Target, a zinc ribbon domain-containing protein from a Thorarchaeota archaeon: MTSCIICGRPIQEEHRFCRYHQNAYEELRKMFDRWEKAYGSMQWHDYLEGVLKAEGTGIWVAEVIEAIKKEYVP

Starting antibody Fv, numbered sequentially along each chain: VH: QVQLQQWGAGLLKPSETLSLTCAVYGVSSGFYVDYWIRQPPGKGLEWIGEINQGGSIKYNPSLKSRVTISVDTSKNQFSLKLSSVTAADTAVYYCARGRLVLFGGMGRKIDIWGQGTMVTVSS VL: DIQMTQSPSSLSASVGDRVTITCRASQSINSNLNWYQQKPGKAPKLLIYAASRLQSGVPSRFSGSGSGTDFTLTISSLQPEDFATYYCQQSDIGSVTFGQGTKLEIK

Co-folded model of the target and the binder:
Amino acid sequence: MTSCIICGRPIQEEHRFCRYHQNAYEELRKMFDRWEKAYGSMQWHDYLEGVLKAEGTGIWVAEVIEAIKKEYVP
Amino acid sequence: QVQLQQWGAGLLKPSETLSLTCAVYGVSSGFYVDYWIRQPPGKGLEWIGEINQGGSIKYNPSLKSRVTISVDTSKNQFSLKLSSVTAADTAVYYCARGRLVLFGGMGRKIDIWGQGTMVTVSS
Amino acid sequence: DIQMTQSPSSLSASVGDRVTITCRASQSINSNLNWYQQKPGKAPKLLIYAASRLQSGVPSRFSGSGSGTDFTLTISSLQPEDFATYYCQQSDIGSVTFGQGTKLEIK
């Protein structure tokens, strides 16, 4: 895989996203970890829906969430 | 459009247990945390504790040994119990709801408040 | 365990004045700082969230600024209905603390 599945920019190593969307994904993971440490276990997909609905969610974070949701659609 | 209505006994004797209930009306979107916050007469606001929608609870360490927060999801209600009250527990008690805000971090705004319940502990 | 210190504890001002109230956190809270107004016998009312965001329905004469540890609430032209007590509150995930309050009184 040589281009970001969201925007087509170059990617590195085993990542699915470009530098910008990869940074957003990594921040999303860090926030989930902080949430779980503070409030206990939660399903990843419930967390993603909550973040998507929050005020101030960045455009790149929202795009990453939408890309991840496409992989979880049953 | 979410509203909170709270109730409970407002006059207690020392050593009794304070018991308050907060009902949630309306639909919330996104993550929320429900709070109990109190204010002694003429003094500032003190966080008592909170419960999130997943059932995780946190308490103010100074009150932790005496406080219990619980939820009844079937009634959309959450409750506060504070045991072994003294005159120092005389305060207005508020329930409140905070919502997740991600501007520059992972924070919350507490924008929905109950009307408050004055609790007096007499000797 | 984050302490919030407001300054001043009280102040007197006249209608039309520009008023500033400060809030200092004992450690960085990024921009996770809220401001509340409270009038006697009423629940607190959210004015500012995320340090600088104006809550819906709040007059534009209220503004907030700051990040990290130092934060300011400003009222650009004081109105009669603005005489109240103001609280800052850190809103970072997992903890909640309020400042001790600032009472704003008519001069």

Every structure and ranking here reflects how a prediction model saw the interface, and none came from an experiment.

## Step 1: Heavy 56 and 101, light 49

The starting antibody, the first template, had no reliable pose from which to read contacts. It received heavy S56I in CDR-H2, heavy V101Y in CDR-H3 and light Y49H in the framework. The ranking was about the same, the pose remained uncertain, and the swaps were dropped.

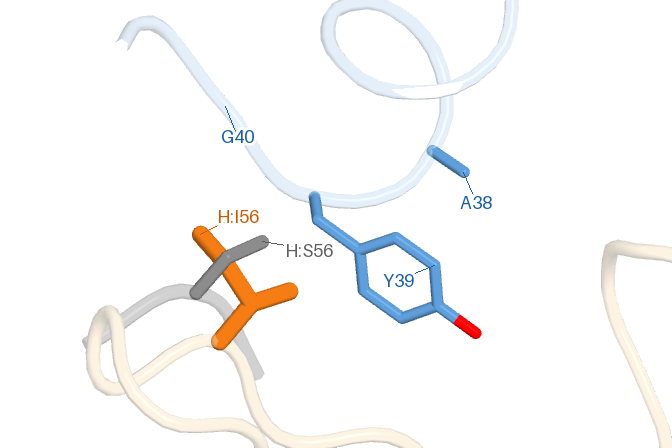
Heavy S56I near target A38, Y39 and G40, with the old side chain gray, the new one orange and the target blue. Here and below, any dashes link polar atoms that lie close in one sampled model; the text goes by what most predictions agree on, which may be fewer bonds.

## Step 2: Heavy 31 and 52

Heavy F31I in CDR-H1 and N52V in CDR-H2 replaced residues with no assignable contacts. The design ranked better and became the template. A pose emerged, with heavy I31 against target W35, M42, Y47 and G50, and heavy V52 against target W35 and Y39. Compact hydrophobic side chains probably suited this aromatic patch, though neither swap was tested alone.

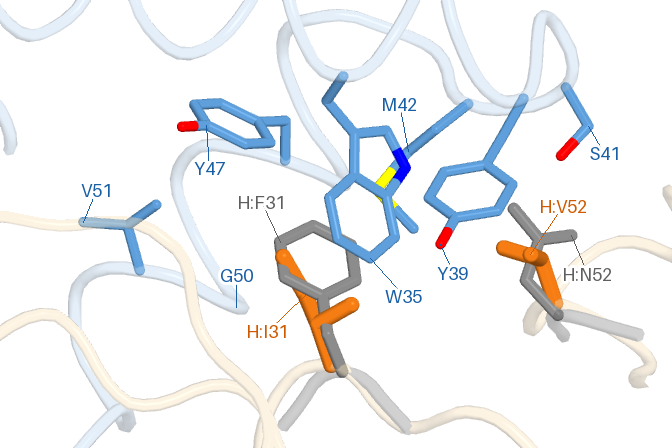
Heavy F31I and N52V with target W35, Y39, M42 and Y47.

## Step 3: Heavy 31 and 56

Heavy I31V shortened that new contact residue, while heavy S56R replaced a serine that lay against target Y39 and hydrogen-bonded to its backbone. The modelled interface deteriorated, leaving no dependable pose. Valine may have reached too little surface, or arginine may have crowded a close polar contact.

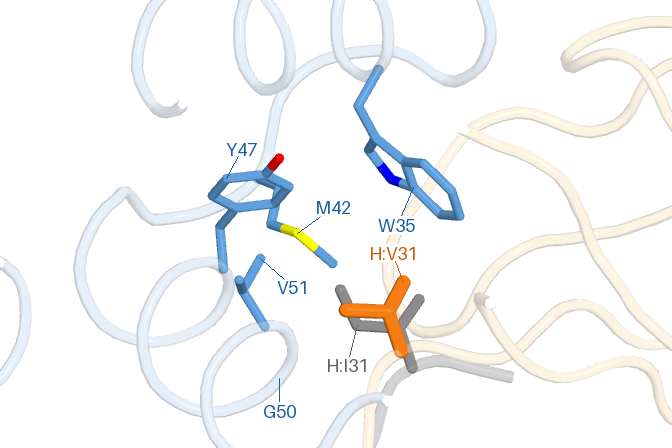
Heavy I31V beside target W35, M42 and Y47.

## Step 4: Heavy 50 and 100

Heavy E50D shortened a hydrogen-bond partner of target Y39, and heavy L100S replaced a CDR-H3 leucine that grazed target W35, A54 and E55. This pair ranked far worse, and the pose became uncertain. Aspartate perhaps fell short, or serine gave up useful hydrophobic bulk.

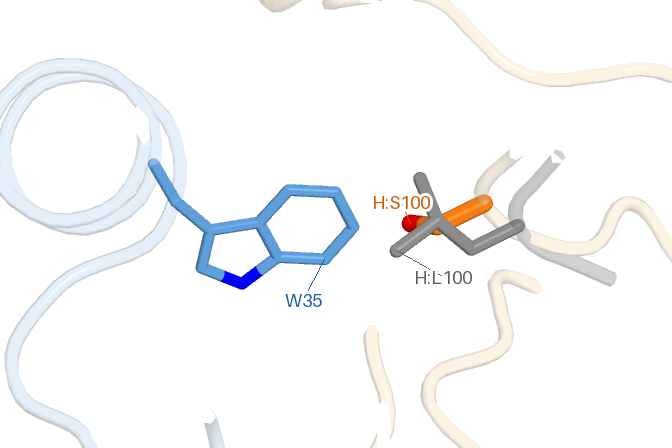
Heavy L100S near target W35.

## Step 5: Heavy 102 and 108

Heavy L102Y and R108W both changed CDR-H3. The leucine had touched target A54 and T57, with a backbone hydrogen bond to E55; the arginine had hydrogen-bonded to target Y39. The modelled interface improved greatly, making this the template.

Heavy Y102 reached target M31, V51, T57 and V61, and its backbone bonded to both E55 and T57. Heavy W108 kept the bond to target Y39 while packing against Y39 and W35. Together, the rings apparently buried enough nonpolar surface to outweigh a few losses, including heavy E50's hydrogen bond.

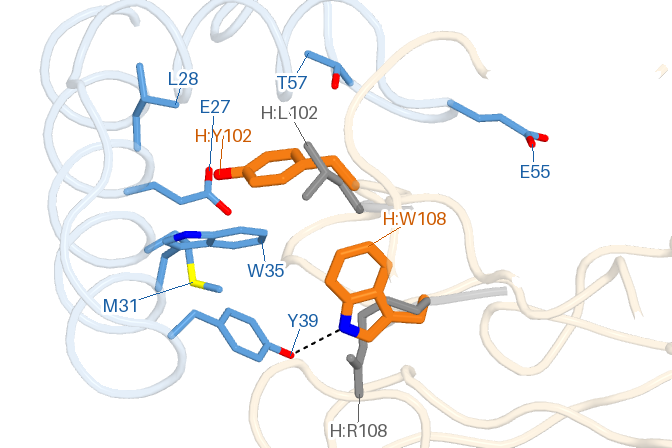
Heavy L102Y and R108W with target M31, W35, Y39, E55 and T57.

## Step 6: Heavy 102 and 103

Heavy Y102S removed the ring just introduced, and heavy F103L replaced its neighbor, which rested on target E55 and G56. The result ranked worse. Heavy S102 kept only the backbone bond to target E55, and heavy L103 touched only target G56. Backbone pairing probably could not make up for the lost packing.

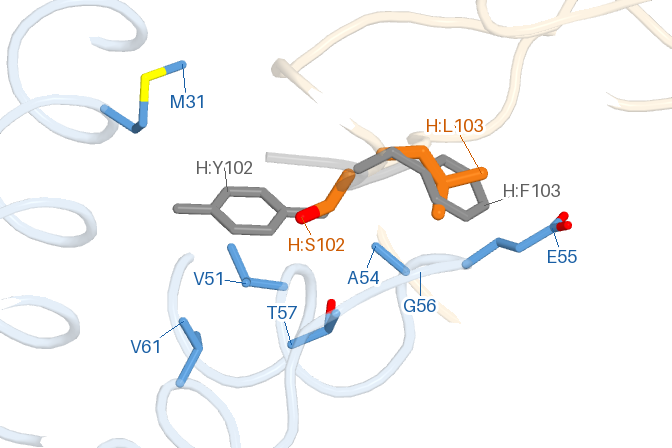
Heavy Y102S and F103L with target M31, V51, E55 and G56.

## Step 7: Heavy 31 and 50, light 94

The swaps were heavy I31E, heavy E50A and light G94Y in CDR-L3. The isoleucine had contacted target W35, M42 and G50, the glutamate had brushed target Y39, and the glycine's backbone had bonded to that tyrosine. The modelled interface deteriorated sharply, and no reliable pose remained. A charge in the hydrophobic patch or a ring in place of glycine could each explain this.

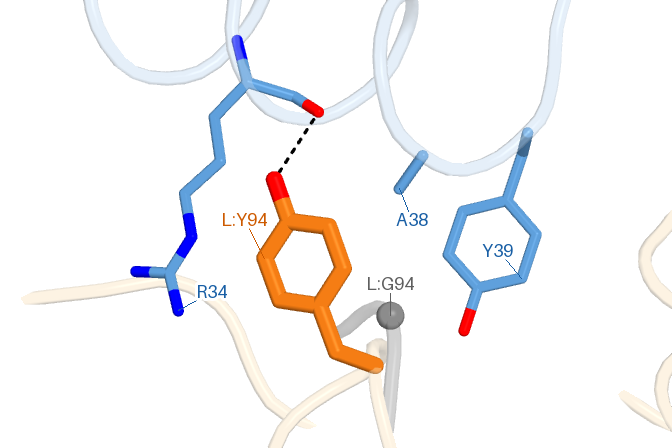
Light G94Y near target R34, A38 and Y39.

## Step 8: Heavy 31 and 102

Heavy I31L altered the branching against target W35, M42 and G50, while heavy Y102L withdrew the ring from target M31, V51, T57 and V61. The ranking held roughly level, so the template stayed. Heavy L31 kept the same partners, and heavy L102 resumed its earlier contacts. Tyrosine was apparently dispensable here, unless the other swap offset its loss.

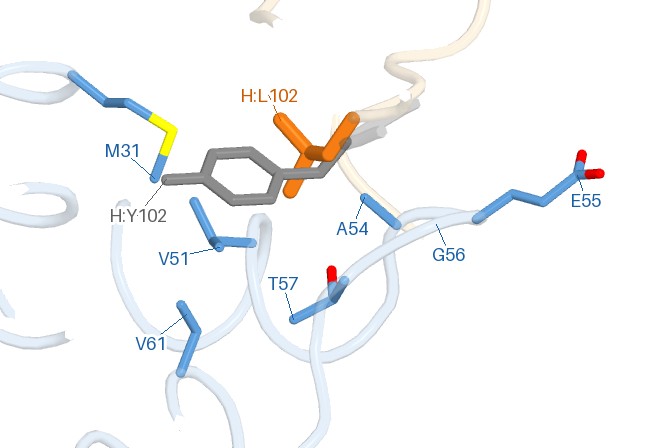
Heavy Y102L with target M31, V51, A54 and T57.

## Step 9: Heavy 102 and 103

Heavy Y102L removed the same ring, now alongside heavy F103Q at the contact with target E55 and G56. This combination ranked worse. Glutamine kept both partners, but heavy L102 again covered less, and heavy M106 lost target W35. Giving up two adjacent aromatics may have loosened the loop.

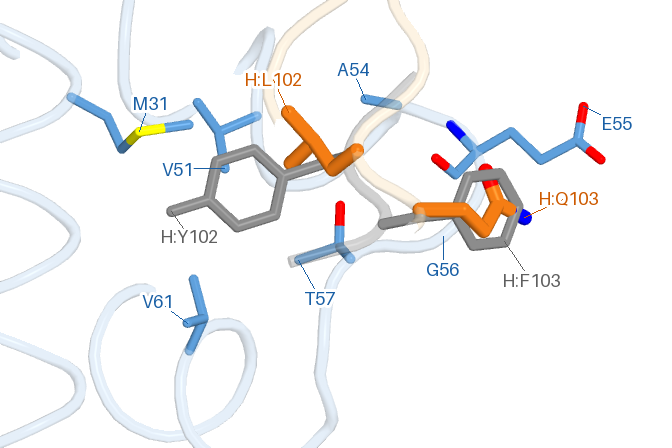
Heavy Y102L and F103Q with target V51, E55, G56 and T57.

## Step 10: Heavy 30 and 105

Heavy G30W in CDR-H1 and G105V in CDR-H3 enlarged two glycines, the first skimming target K53 and the second target E27 and M31. The modelled interface deteriorated. Neither new side chain found a lasting partner, and the bulk may have disturbed a loop shape that glycine allowed.

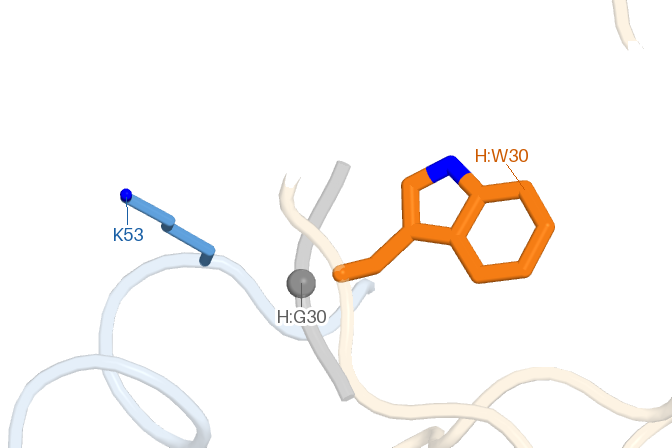
Heavy G30W near target K53.

## Step 11: Heavy 31 and 106, light 53

Heavy I31L returned at its hydrophobic patch, joined by heavy M106Y and light R53K. The CDR-H3 methionine had packed against target M31, W35 and Y47; the CDR-L2 arginine had no stable partner. The design ranked worse. Heavy Y106 touched target M31 and V51 but lost both aromatics, while the other two positions showed no contact changes. A rigid ring probably fitted less well than flexible methionine.

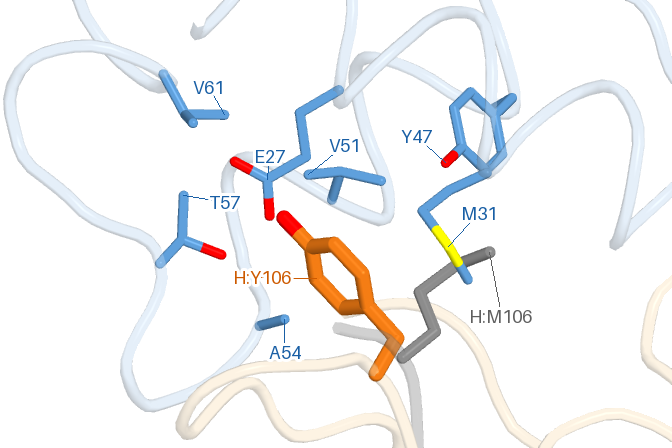
Heavy M106Y with target M31, Y47 and V51.

## Step 12: Heavy 52 and 58

Heavy V52F enlarged the contact with target W35 and Y39. Heavy K58E reversed the charge of a CDR-H2 lysine that lay along target Y39 and bonded to the backbone of A38. The outcome ranked far worse. Phenylalanine added target M42, but glutamate merely grazed target A38. Glutamate cannot normally donate a hydrogen bond to a backbone carbonyl, a likely cost, although crowding by the ring was also possible.

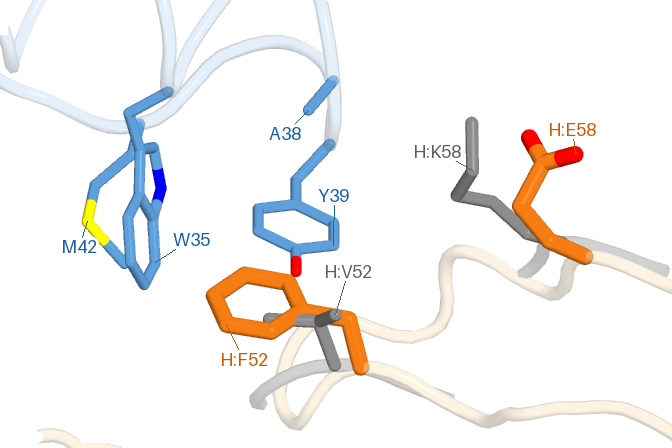
Heavy V52F and K58E with target W35, A38, Y39 and M42.

## Step 13: Heavy 104, light 49 and 92

Heavy G104S changed a glycine grazing target E27. Light Y49D replaced a tyrosine that packed against and hydrogen-bonded to target E55, and light D92E lengthened a salt-bridge partner of target R34. The ranking barely moved, and the template stood. Heavy S104 and light E92 had no stable contacts, while light D49 put like charges together at target E55. New contacts to that glutamate, including a salt bridge from heavy R99, may have compensated.

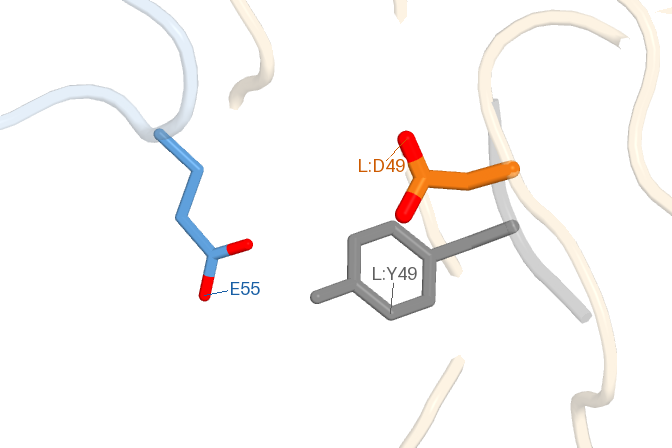
Light Y49D beside target E55.

## Step 14: Heavy 106, light 49

Heavy M106F put a ring at the contact with target M31, W35 and Y47, and light Y49N replaced the tyrosine bonded to target E55. The modelled interface deteriorated. Phenylalanine kept those partners and added target V51, whereas asparagine lost contact. Since step 13 had tolerated losing that tyrosine, the ring's fit was also suspect; the contacts did not settle the cause.

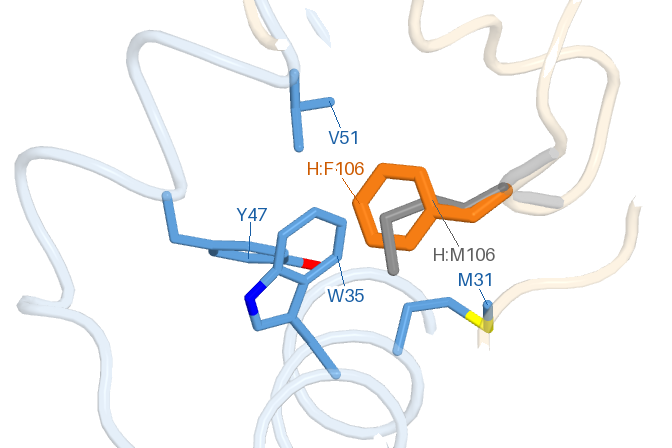
Heavy M106F with target M31, W35, Y47 and V51.

## Step 15: Heavy 105, light 93

Heavy G105E added charge where glycine had skimmed target E27 and M31. Light I93G removed a CDR-L3 side chain lying against target R34, W35 and Y39. These swaps ranked far worse. Heavy E105 only brushed target M31. Light G93 gained a backbone bond to target Y39, but heavy S56 and light G94 lost theirs. Removing isoleucine plausibly unsettled this cluster, and the added charge may have contributed.

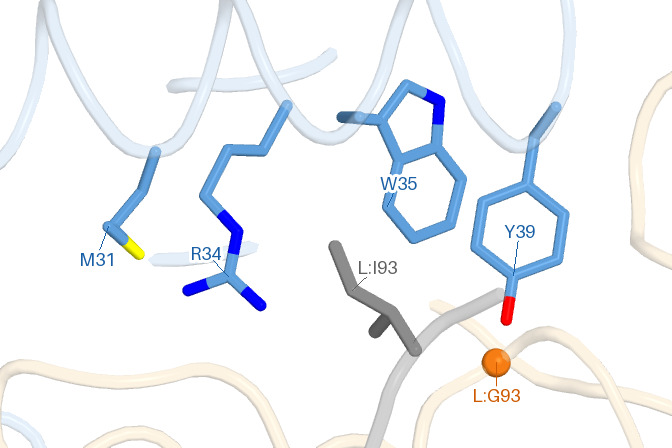
Light I93G with target R34, W35 and Y39.

## Step 16: Heavy 30, 100 and 109

Heavy G30D, L100F and K109I replaced, respectively, a glancing contact with target K53, packing against target A54 and a CDR-H3 salt bridge to target E55. With the ranking essentially unchanged, none was kept. Aspartate still only grazed the lysine, phenylalanine added target W35, G50 and V51, and isoleucine found no partner. Heavy R99 took over the salt bridge, and gains and losses seemingly balanced.

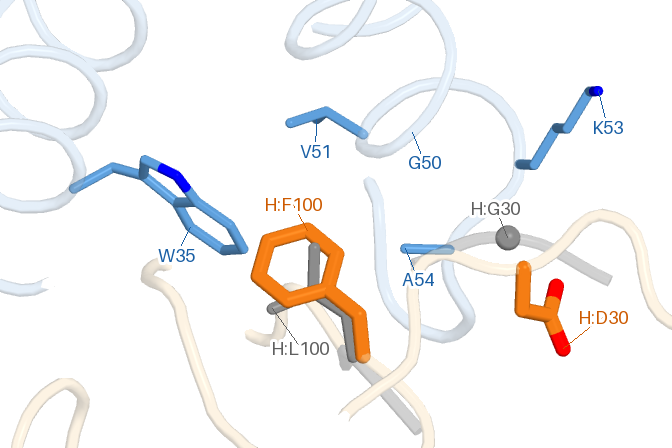
Heavy L100F and G30D with target W35, V51, K53 and A54.

## Step 17: Heavy 31 and 109, light 91

Heavy I31L revisited target W35, M42 and G50, heavy K109R altered the salt bridge to target E55, and light S91A changed a CDR-L3 residue without a stable partner. The design ranked better and became the template. All three positions kept their previous contact patterns, leaving the gain unexplained. Leucine's shape or arginine's broader charged group may have helped.

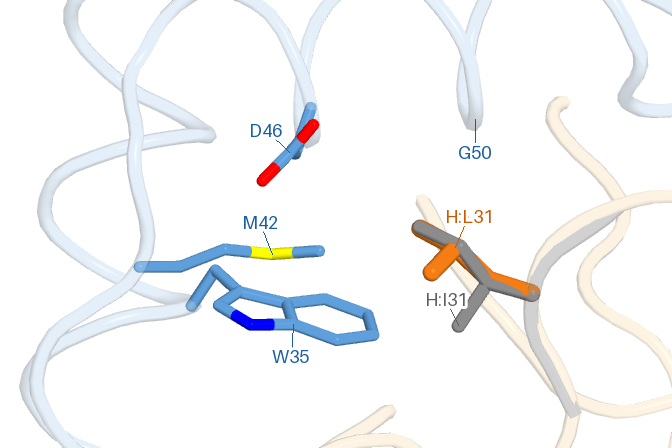
Heavy I31L beside target W35, M42 and G50.

## Step 18: Heavy 54 and 103

Heavy G54N changed a CDR-H2 glycine with no lasting contact, and heavy F103I replaced the ring on target E55 and G56. The design ranked about level and was not adopted. Asparagine bonded to the backbone of target Y39, but isoleucine kept only target G56, and light I93 lost target W35. These changes perhaps cancelled out.

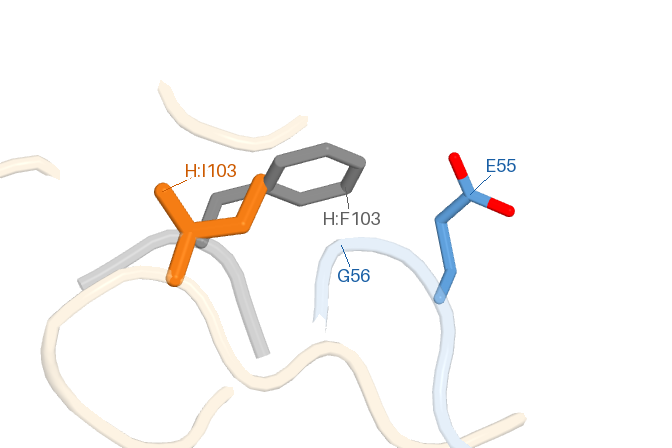
Heavy F103I beside target E55 and G56.

## What the predictions favored

The best design came from step 17 and carried heavy F31L, N52V, L102Y, R108W and K109R, plus light S91A. It ranked far better than the start, with a moderately confident predicted interface.

Its sequence: VH: QVQLQQWGAGLLKPSETLSLTCAVYGVSSGLYVDYWIRQPPGKGLEWIGEIVQGGSIKYNPSLKSRVTISVDTSKNQFSLKLSSVTAADTAVYYCARGRLVYFGGMGWRIDIWGQGTMVTVSS VL: DIQMTQSPSSLSASVGDRVTITCRASQSINSNLNWYQQKPGKAPKLLIYAASRLQSGVPSRFSGSGSGTDFTLTISSLQPEDFATYYCQQADIGSVTFGQGTKLEIK

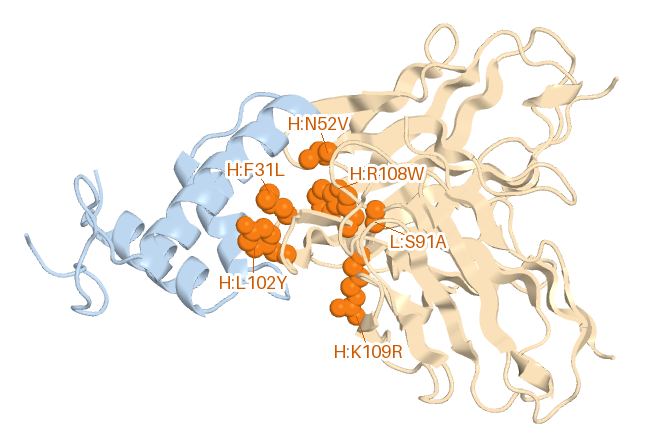
The final complex, with the target pale blue, the binder pale orange and side chains differing from the start as orange spheres.

The predictions favored hydrophobic cover around target W35 and Y39: leucine or isoleucine at heavy 31, valine at heavy 52, flexible methionine at heavy 106, tryptophan at heavy 108 and isoleucine at light 93. Hydrogen bonds from heavy S56, heavy K58 and light G94 secured target A38 and Y39.

At the target loop around E55, they favored backbone pairing and a large side chain at heavy 102, preferably tyrosine, with hydrophobic neighbors at heavy 100 and 103. Target E55 itself was met by a positive charge at heavy 109 and by light Y49, though both proved replaceable when heavy R99 stepped in.

The changes to avoid, all judged in combinations, were acids at heavy 31 or 58, arginine at heavy 56, rings at heavy 52 or 106, bulk at heavy 105 or light 94, and trimming heavy 100, heavy 102 or light 93 to a tiny side chain.